# Side-chain edits in a minibinder against a NUMOD4 domain-containing protein

The target was a NUMOD4 domain-containing protein from unclassified Bacteroidota.

Target sequence: MLSQQDKEIWVEINEENLHQDENYQLSNFGRIKSFKVFKNEGKIIKGSWVGGYNCIFSKLNSGKSKTFYVHKLVAMYFLKKDKEDQNAVIHLDFDISNNHFYNLKWANNNEMRKHRHLDPNYNKKKIRNSKLTENEIVRIKTILKSKVLKPYRIAQQFGISQTQLARISSGKNWSHIKID

Starting binder sequence: HEELLAQTEYGDGAVIIQAYIDENGTPVFYVYRRRKVSPEKLREYIERAIEEFEEVVRRYRARQ

Computed backbone of the complex, before any changes:
């Protein structure tokens, strides 16, 4: 078992209508190699991110761009479906940046819902029973100012409703707490 | 730098699979398609290549 699990396998991404200059390889470890600049040996690239999912933006022959999600490409080339209705790809460890093929699985809607409920972060969507502390309000206002997280993420992290967060953001609640 | 240890073709030349070994003795495989093949056939060829090359990789490691 251990001797077989660390074999990296690279395949050419061969999608219809890709522009001839769009030459990429994808590995079962979720790594991307581009041949745009280093045409002979290629270069491992980080790619792009949409909603936290690793992806490649690639030009089509039409001149339009198409988004290719790394986890879906890895599953397509390296994983077999158990059932034909498995059209989604889930991350087994709940880390959507981990596109190693051992961490990916084809899933149908029912399996995806069951998997999502096992995510420790999903269970953090519960609304808290306790009042927010002043330190938590300072942290909330700091994160709001920085715009690092979308509001719904902040509400989730602190166990409050989006309405409650909006009142903090607008100053209707906790206006006496200032941050610098 | 990687060293080529073995190469074979599947599907009457439709797919070429190469086994390399890096400086640490870790195998790396490259899959090239000369003609279109289904994902199912491609996965079958990859599994066969890994199995067929396992003895070659093992012998290389033992000689190092």
């Amino acid at each position: 078992m251990l001797s077989q699990q660390d074999k990296e396998i690279w395949v050419e991404i061969n999608e219809e209508n890709l522009h001839q200059d769009e030459n990429y390889q994808l590995s079962n470890f979720g790594r991307i190699k581009s041949f745009k600049v280093f045409k002979n040996e290629g270069k491992i690239i980080k790619g792009s991110w949409v909603g936290g999912y690793n992806c490649i933006f690639s030009k089509l022959n039409s001149g339009k761009s198409k988004t290719f999600y790394v986890h879906k490409l890895v599953a397509m080339y390296f994983l077999k479906k158990d059932k034909e209705d498995q059209n989604a790809v889930i991350h087994l460890d709940f880390d959507i940046s981990n596109n190693h093929f051992y961490n990916l699985k084809w899933a149908n809607n029912n399996e995806m819902r069951k998997h999502r409920h096992l995510d420790p972060n999903y269970n953090k969507k519960k609304i808290r029973n306790s009042k927010l502390t002043e330190n938590e309000i300072v942290r909330i206002k700091t994160i709001l100012k920085s715009k690092v997280l979308k509001p719904y993420r902040i509400a989730q992290q602190f166990g409050i409703s989006q309405t409650q967060l909006a009142r903090i953001s607008s100053g209707k609640n906790w206006s006496h707490i200032k941050i610098d | 730098h990687e060293e080529l240890l073995a190469q074979t073709e599947y599907g009457d030349g439709a797919v070429i699979i190469q086994a390399y070994i890096d400086e640490n003795g870790t195998p790396v495989f490259y899959v090239y398609r000369r003609r279109k093949v289904s994902p199912e056939k491609l996965r079958e060829y990859i599994e066969r290549a890994i199995e067929e090359f396992e003895e070659v990789v093992r012998r290389y490691r033992a000689r190092q």

All structures and binding effects described here were predicted by computation, not measured.

1. The edit P39K was predicted to strengthen binding relative to the starting design. Pro39, in the binder's helix, had only grazed the target's Met76. Lysine lay against Met76 and Tyr77 and formed a salt bridge with the target's Glu15. Its hydrocarbon stem and charged tip probably suited this nonpolar patch beside an acid. Although binder Lys36 lost its salt bridge to target Glu16, this design became the running best.

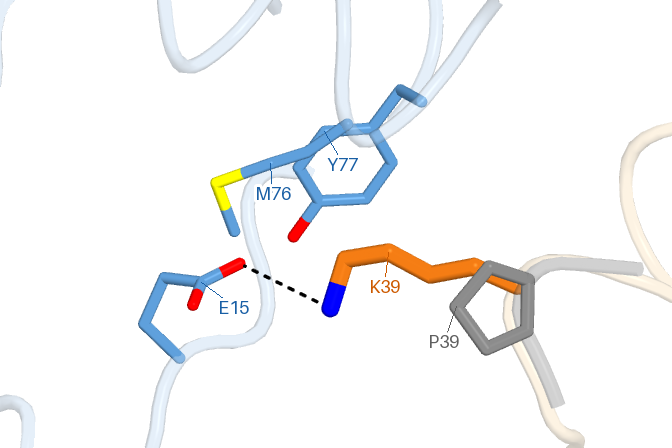
P39K beside target Glu15, Met76 and Tyr77, with the old side chain gray, the new one orange and target residues blue. In every panel, a dashed line is a polar contact in that particular model; a bond that most other predictions lack is treated as absent in the text.

2. F29L was computed to leave binding about the same. Like Phe29, leucine at this binder strand position made backbone hydrogen bonds with the target's Glu8 and Trp10 and rested on Ile9, but it did not reach Lys7. The aromatic ring seemed dispensable while the strand pairing and Ile9 contact remained. The running best was unchanged.

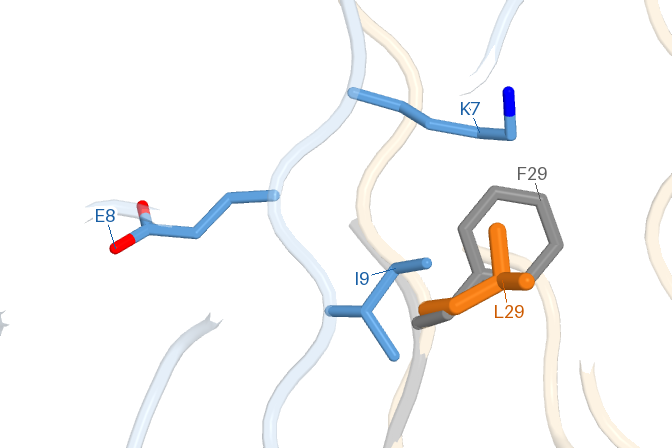
F29L beside target Lys7, Glu8 and Ile9.

3. K39Y/L42W was expected to hurt binding greatly. In the binder's helix, Lys39 had engaged target Glu15, Met76 and Tyr77, while Leu42 brushed Tyr77. The variant could not be placed reliably on the target. Loss of the charge and crowding by neighboring aromatic rings were both plausible causes, and neither edit was kept.

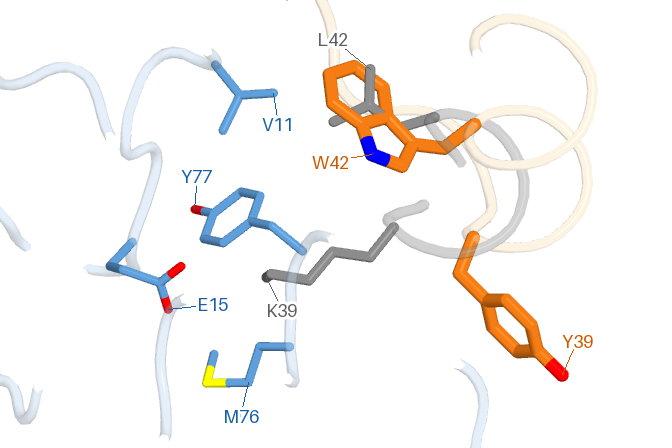
K39Y/L42W laid onto the earlier design's pose, with target Val11, Glu15, Met76 and Tyr77.

4. Q18D/F29L was computed to be strongly unfavorable and was discarded. No dependable binding arrangement emerged. Because F29L alone had been neutral, the result implicated Q18D, by itself or in combination. Yet Gln18, on the binder's second strand, had made no persistent target contact, so the contacts did not explain the loss.

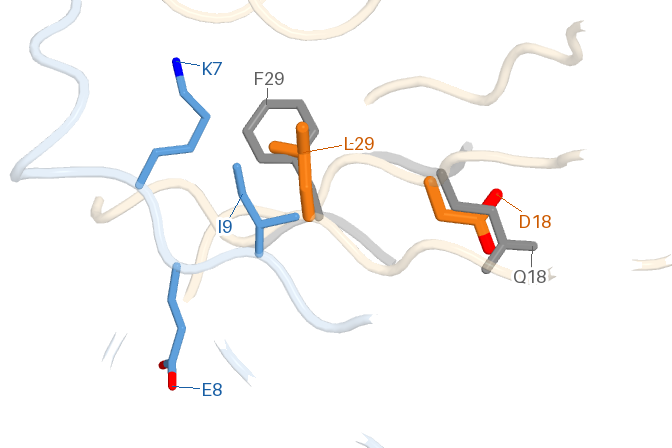
Q18D/F29L, shown with target Lys7, Glu8 and Ile9.

5. With K39R, binding was predicted to weaken. Arginine preserved the salt bridge to target Glu15 and the contact with Met76 but no longer lay against Tyr77. Positive charge alone therefore appeared insufficient, with the shape of the side chain also mattering. The binder retained Lys39.

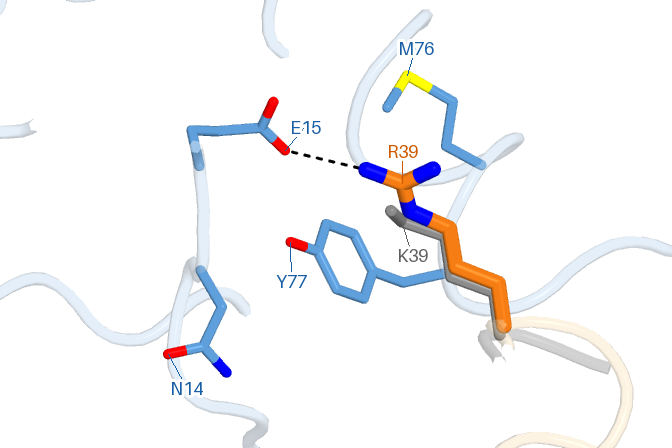
K39R beside target Asn14, Glu15, Met76 and Tyr77.

6. R33Q/V57I was expected to help binding greatly, and both edits entered the running best. On the binder's pairing strand, Gln33 kept the backbone hydrogen bond to target Glu12 but gave up arginine's contact with Asn14. In the helix, Ile57 reached target Leu2, whereas Val57 had lacked a regular partner. The added nonpolar contact may have contributed, but neither edit was tested alone.

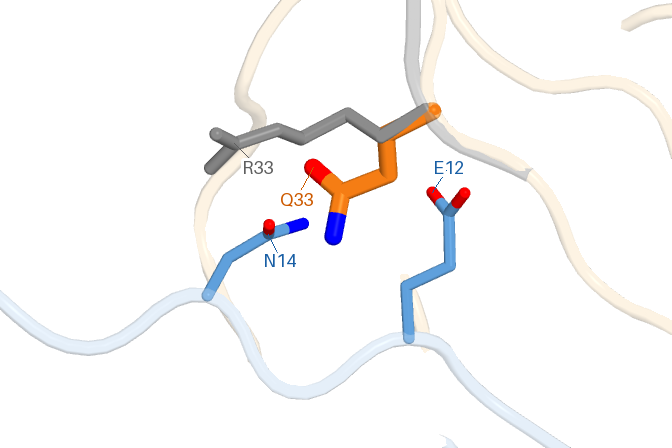
R33Q beside target Glu12 and Asn14.

7. The combination Y32R/Q33R/K39I was computed to be unfavorable. The binder's Arg32 only skimmed target Glu12, on which Tyr32 had rested, and Arg33 regained the contact with Asn14. Ile39 still covered target Met76 and Tyr77 but could not form the salt bridge to Glu15. That missing charge pair was one possible cause among the simultaneous changes. The running best stood.

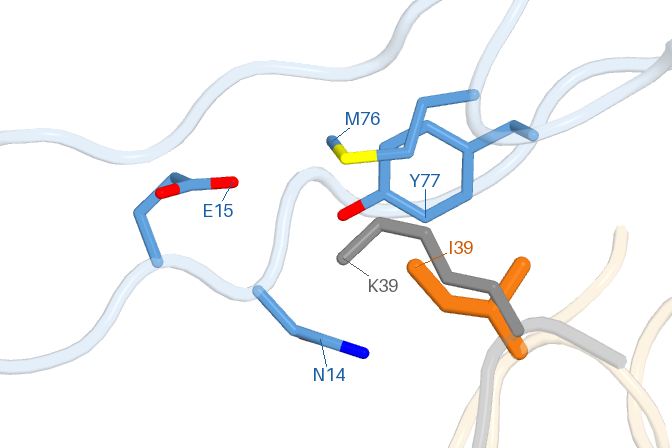
K39I beside target Asn14, Glu15, Met76 and Tyr77.

8. Y32K/E54D was predicted to strengthen binding and was carried forward. Binder Lys32 retained little of tyrosine's contact with target Glu12. In the helix, Glu54 had merely brushed target Met1, whereas the shorter Asp54 formed a salt bridge with Lys7. That target lysine also exchanged its contact with binder Ile50 for one with Pro27. The new charge pair offered a likely explanation, though the edits were not separated.

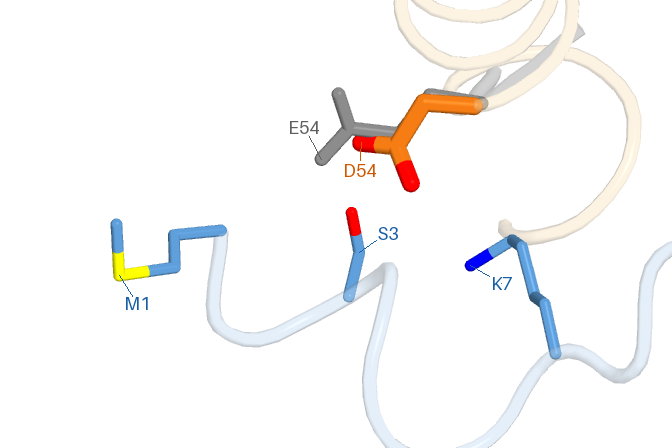
E54D beside target Met1, Ser3 and Lys7.

9. V31W/R43E/I50T was expected to hurt binding severely and was not adopted. Binder Val31 had paired with the backbone of target Trp10 and touched Val11, Arg43 had hydrogen-bonded to the Met76 backbone while lying along Tyr77, Phe78 and Leu79, and Ile50 had met Ile9. The variant sat differently: Trp31 contacted target Phe57, Ser65 and Thr67, Glu43 contacted Ser48, Trp49 and Phe57, and Thr50 had no lasting partner. The combined changes in bulk, charge and polarity presumably spoiled the original fit.

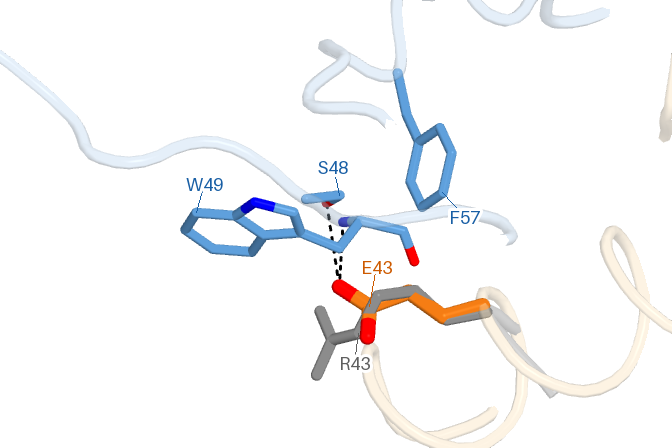
R43E with target Ser48, Trp49 and Phe57, the old binder laid onto the new pose.

10. For F29L/R61W, the prediction was weaker binding. Binder Leu29 again kept the strand pairing and the contact with target Ile9 while losing Lys7. Near the end of the helix, Trp61 rested on target Leu2 in place of Arg61's salt bridge to Asp6. The earlier neutrality of F29L cast suspicion on the tryptophan, although the background had since changed. Neither edit was retained.

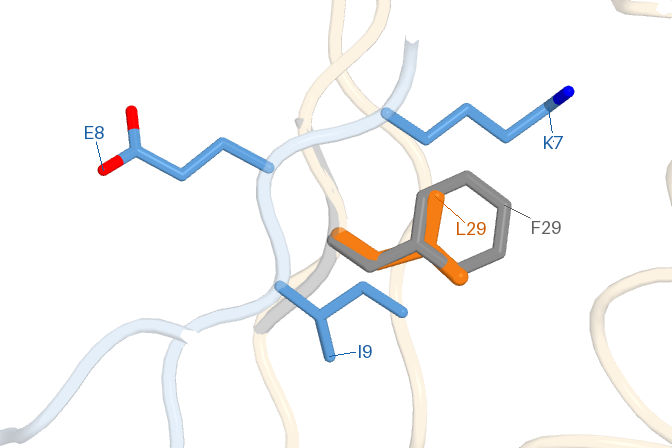
F29L with target residues Lys7, Glu8 and Ile9.

11. K36R was computed to be roughly neutral. In the running best, this binder loop lysine once more formed a salt bridge with target Glu16. Arginine instead hydrogen-bonded to Asn14, including its backbone. The exchange of polar partners appeared about even, and Lys36 stayed.

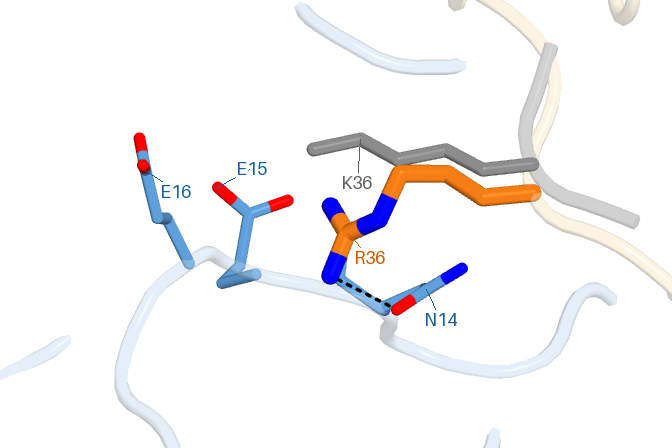
K36R beside target Asn14, Glu15 and Glu16.

12. F29L/E47R was expected neither to help nor to hurt, leaving the running best in place. Binder Leu29 behaved as in design 10, and helix position 47 had no consistent target contact with either charge. Binder Arg61 lost its salt bridge to target Asp6 at no evident cost, suggesting that loss of this bridge did not by itself explain design 10.

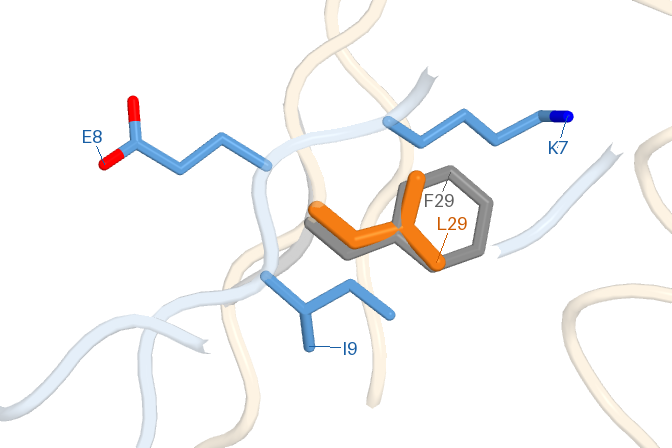
F29L near the target's Lys7, Glu8 and Ile9.

13. F29S/I46Q was predicted to weaken binding sharply. Phe29 on the binder's strand and Ile46 on its helix had converged on target Ile9, with Phe29 also touching Lys7. The variant yielded no trustworthy placement and was set aside. Polar side chains probably could not bury Ile9 as the nonpolar pair had, and may also have loosened the binder's fold.

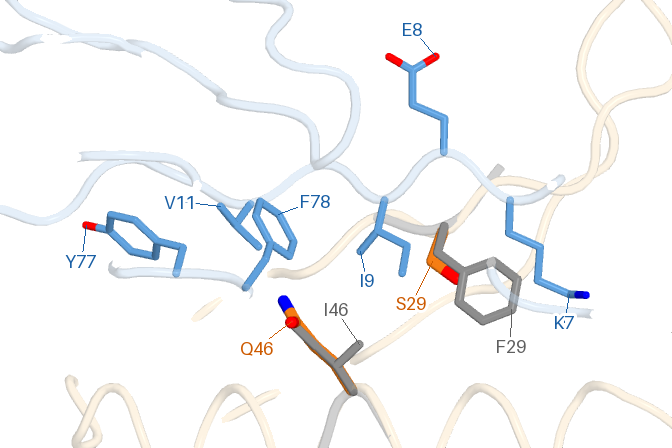
F29S/I46Q laid onto the earlier design's pose, with target Lys7, Glu8, Ile9, Val11, Tyr77 and Phe78.

14. K39I/R43L was computed to be highly unfavorable and was dropped. Binder Ile39 stayed against target Met76 and Tyr77 without the Glu15 salt bridge. Leu43 lacked arginine's hydrogen bond to the Met76 backbone, and it kept target Phe78 while trading Tyr77 and Leu79 for Met1 and Lys80. Elsewhere, binder Tyr30 gained a hydrogen bond to target Lys33, but binder Gln33 and Arg61 lost their links to Glu12 and Asp6, respectively. Nonpolar contact apparently could not replace the polar anchors on this part of the helix.

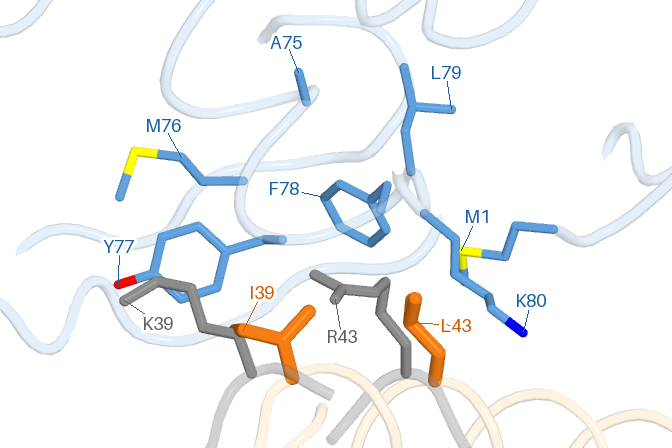
K39I/R43L with target Met1, Met76, Tyr77, Phe78, Leu79 and Lys80.

15. V28I/I46F was expected to hurt binding. On the binder's strand, Ile28 made only glancing contact with target Glu8 and Trp10, as valine had. Phe46 kept target Ile9 and added Phe78, so the contacts gave no clear reason for the decline. The ring may have been too bulky for its space. The running best kept Val28 and Ile46.

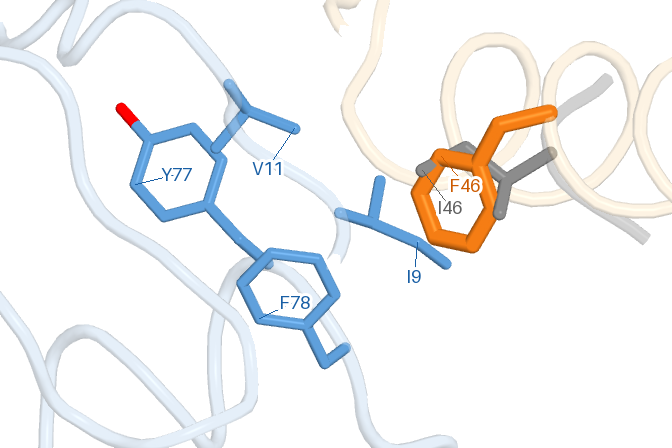
I46F beside target Ile9, Val11, Tyr77 and Phe78.

16. D12G/F29L/I50A was predicted to strengthen binding and became the running best. Binder loop position 12 had no sustained target contact before or after. Leu29 preserved the strand pairing and this time touched both target Lys7 and Ile9. Where Ile50 had rested on Ile9, Ala50 met target Ser3, Gln4 and Lys7. Binder Pro27 also gained a backbone hydrogen bond with target Glu8, and Ile46 added contacts with Gln4 and Phe78. The small alanine may have allowed a closer approach, but no single edit could be credited. Binder Arg61 again lost its salt bridge to Asp6.

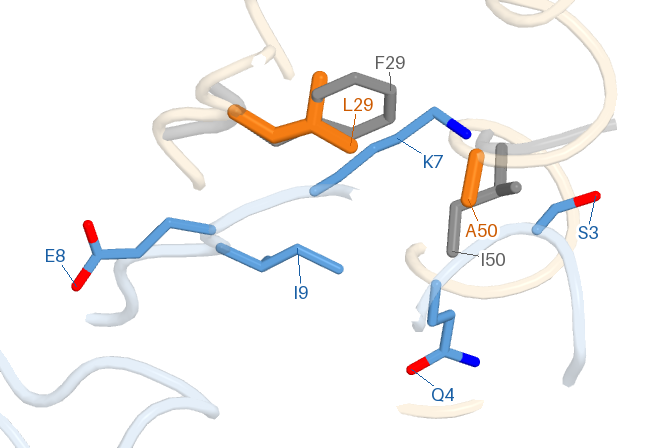
F29L/I50A with target Ser3, Gln4, Lys7, Glu8 and Ile9.

Design 16 was the best overall. It carried D12G/F29L/Y32K/R33Q/P39K/I50A/E54D/V57I, had a confidently modelled interface, and was predicted to bind far better than the starting design.

Final binder sequence: HEELLAQTEYGGGAVIIQAYIDENGTPVLYVKQRRKVSKEKLREYIERAAEEFDEVIRRYRARQ

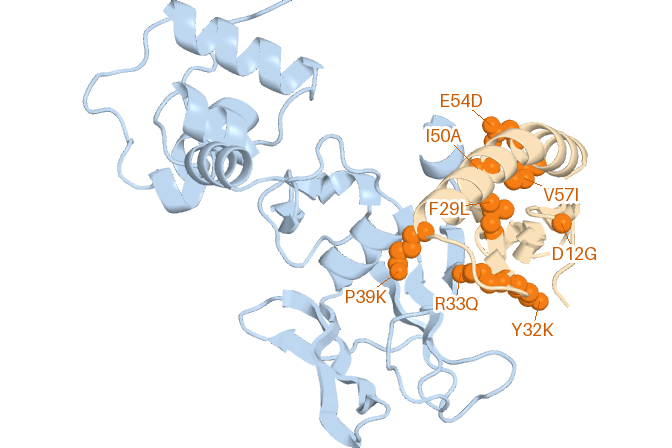
The whole final complex, with the target pale blue, the binder pale orange and side chains that differ from the start as orange spheres.

The predictions favored a binder strand paired with the target from Glu8 to Glu12, through backbone hydrogen bonds at binder positions 27, 29, 31 and 33. Along it, binder Tyr30 and Val31 covered target Trp10 and Val11. Nonpolar side chains surrounded target Ile9, with leucine or phenylalanine at binder position 29 and isoleucine at 46.

On the binder's helix, they favored long side chains combining surface contact with a polar tip: Lys39 for target Glu15, Met76 and Tyr77, and Arg43 for the stretch from Met76 to Leu79. Facing the target's N-terminal segment, the preferred design had a small Ala50, an acidic Asp54 and a nonpolar Ile57, all finally contacting target Lys7, although each arrived alongside other edits.

The predictions argued against arginine at binder position 39. On the evidence of combined edits, they also disfavored aromatic rings at 39 and 42, polar residues at 29 and 46, phenylalanine at 46, replacement of Arg43, tryptophan at 31 or 61, and aspartate at 18.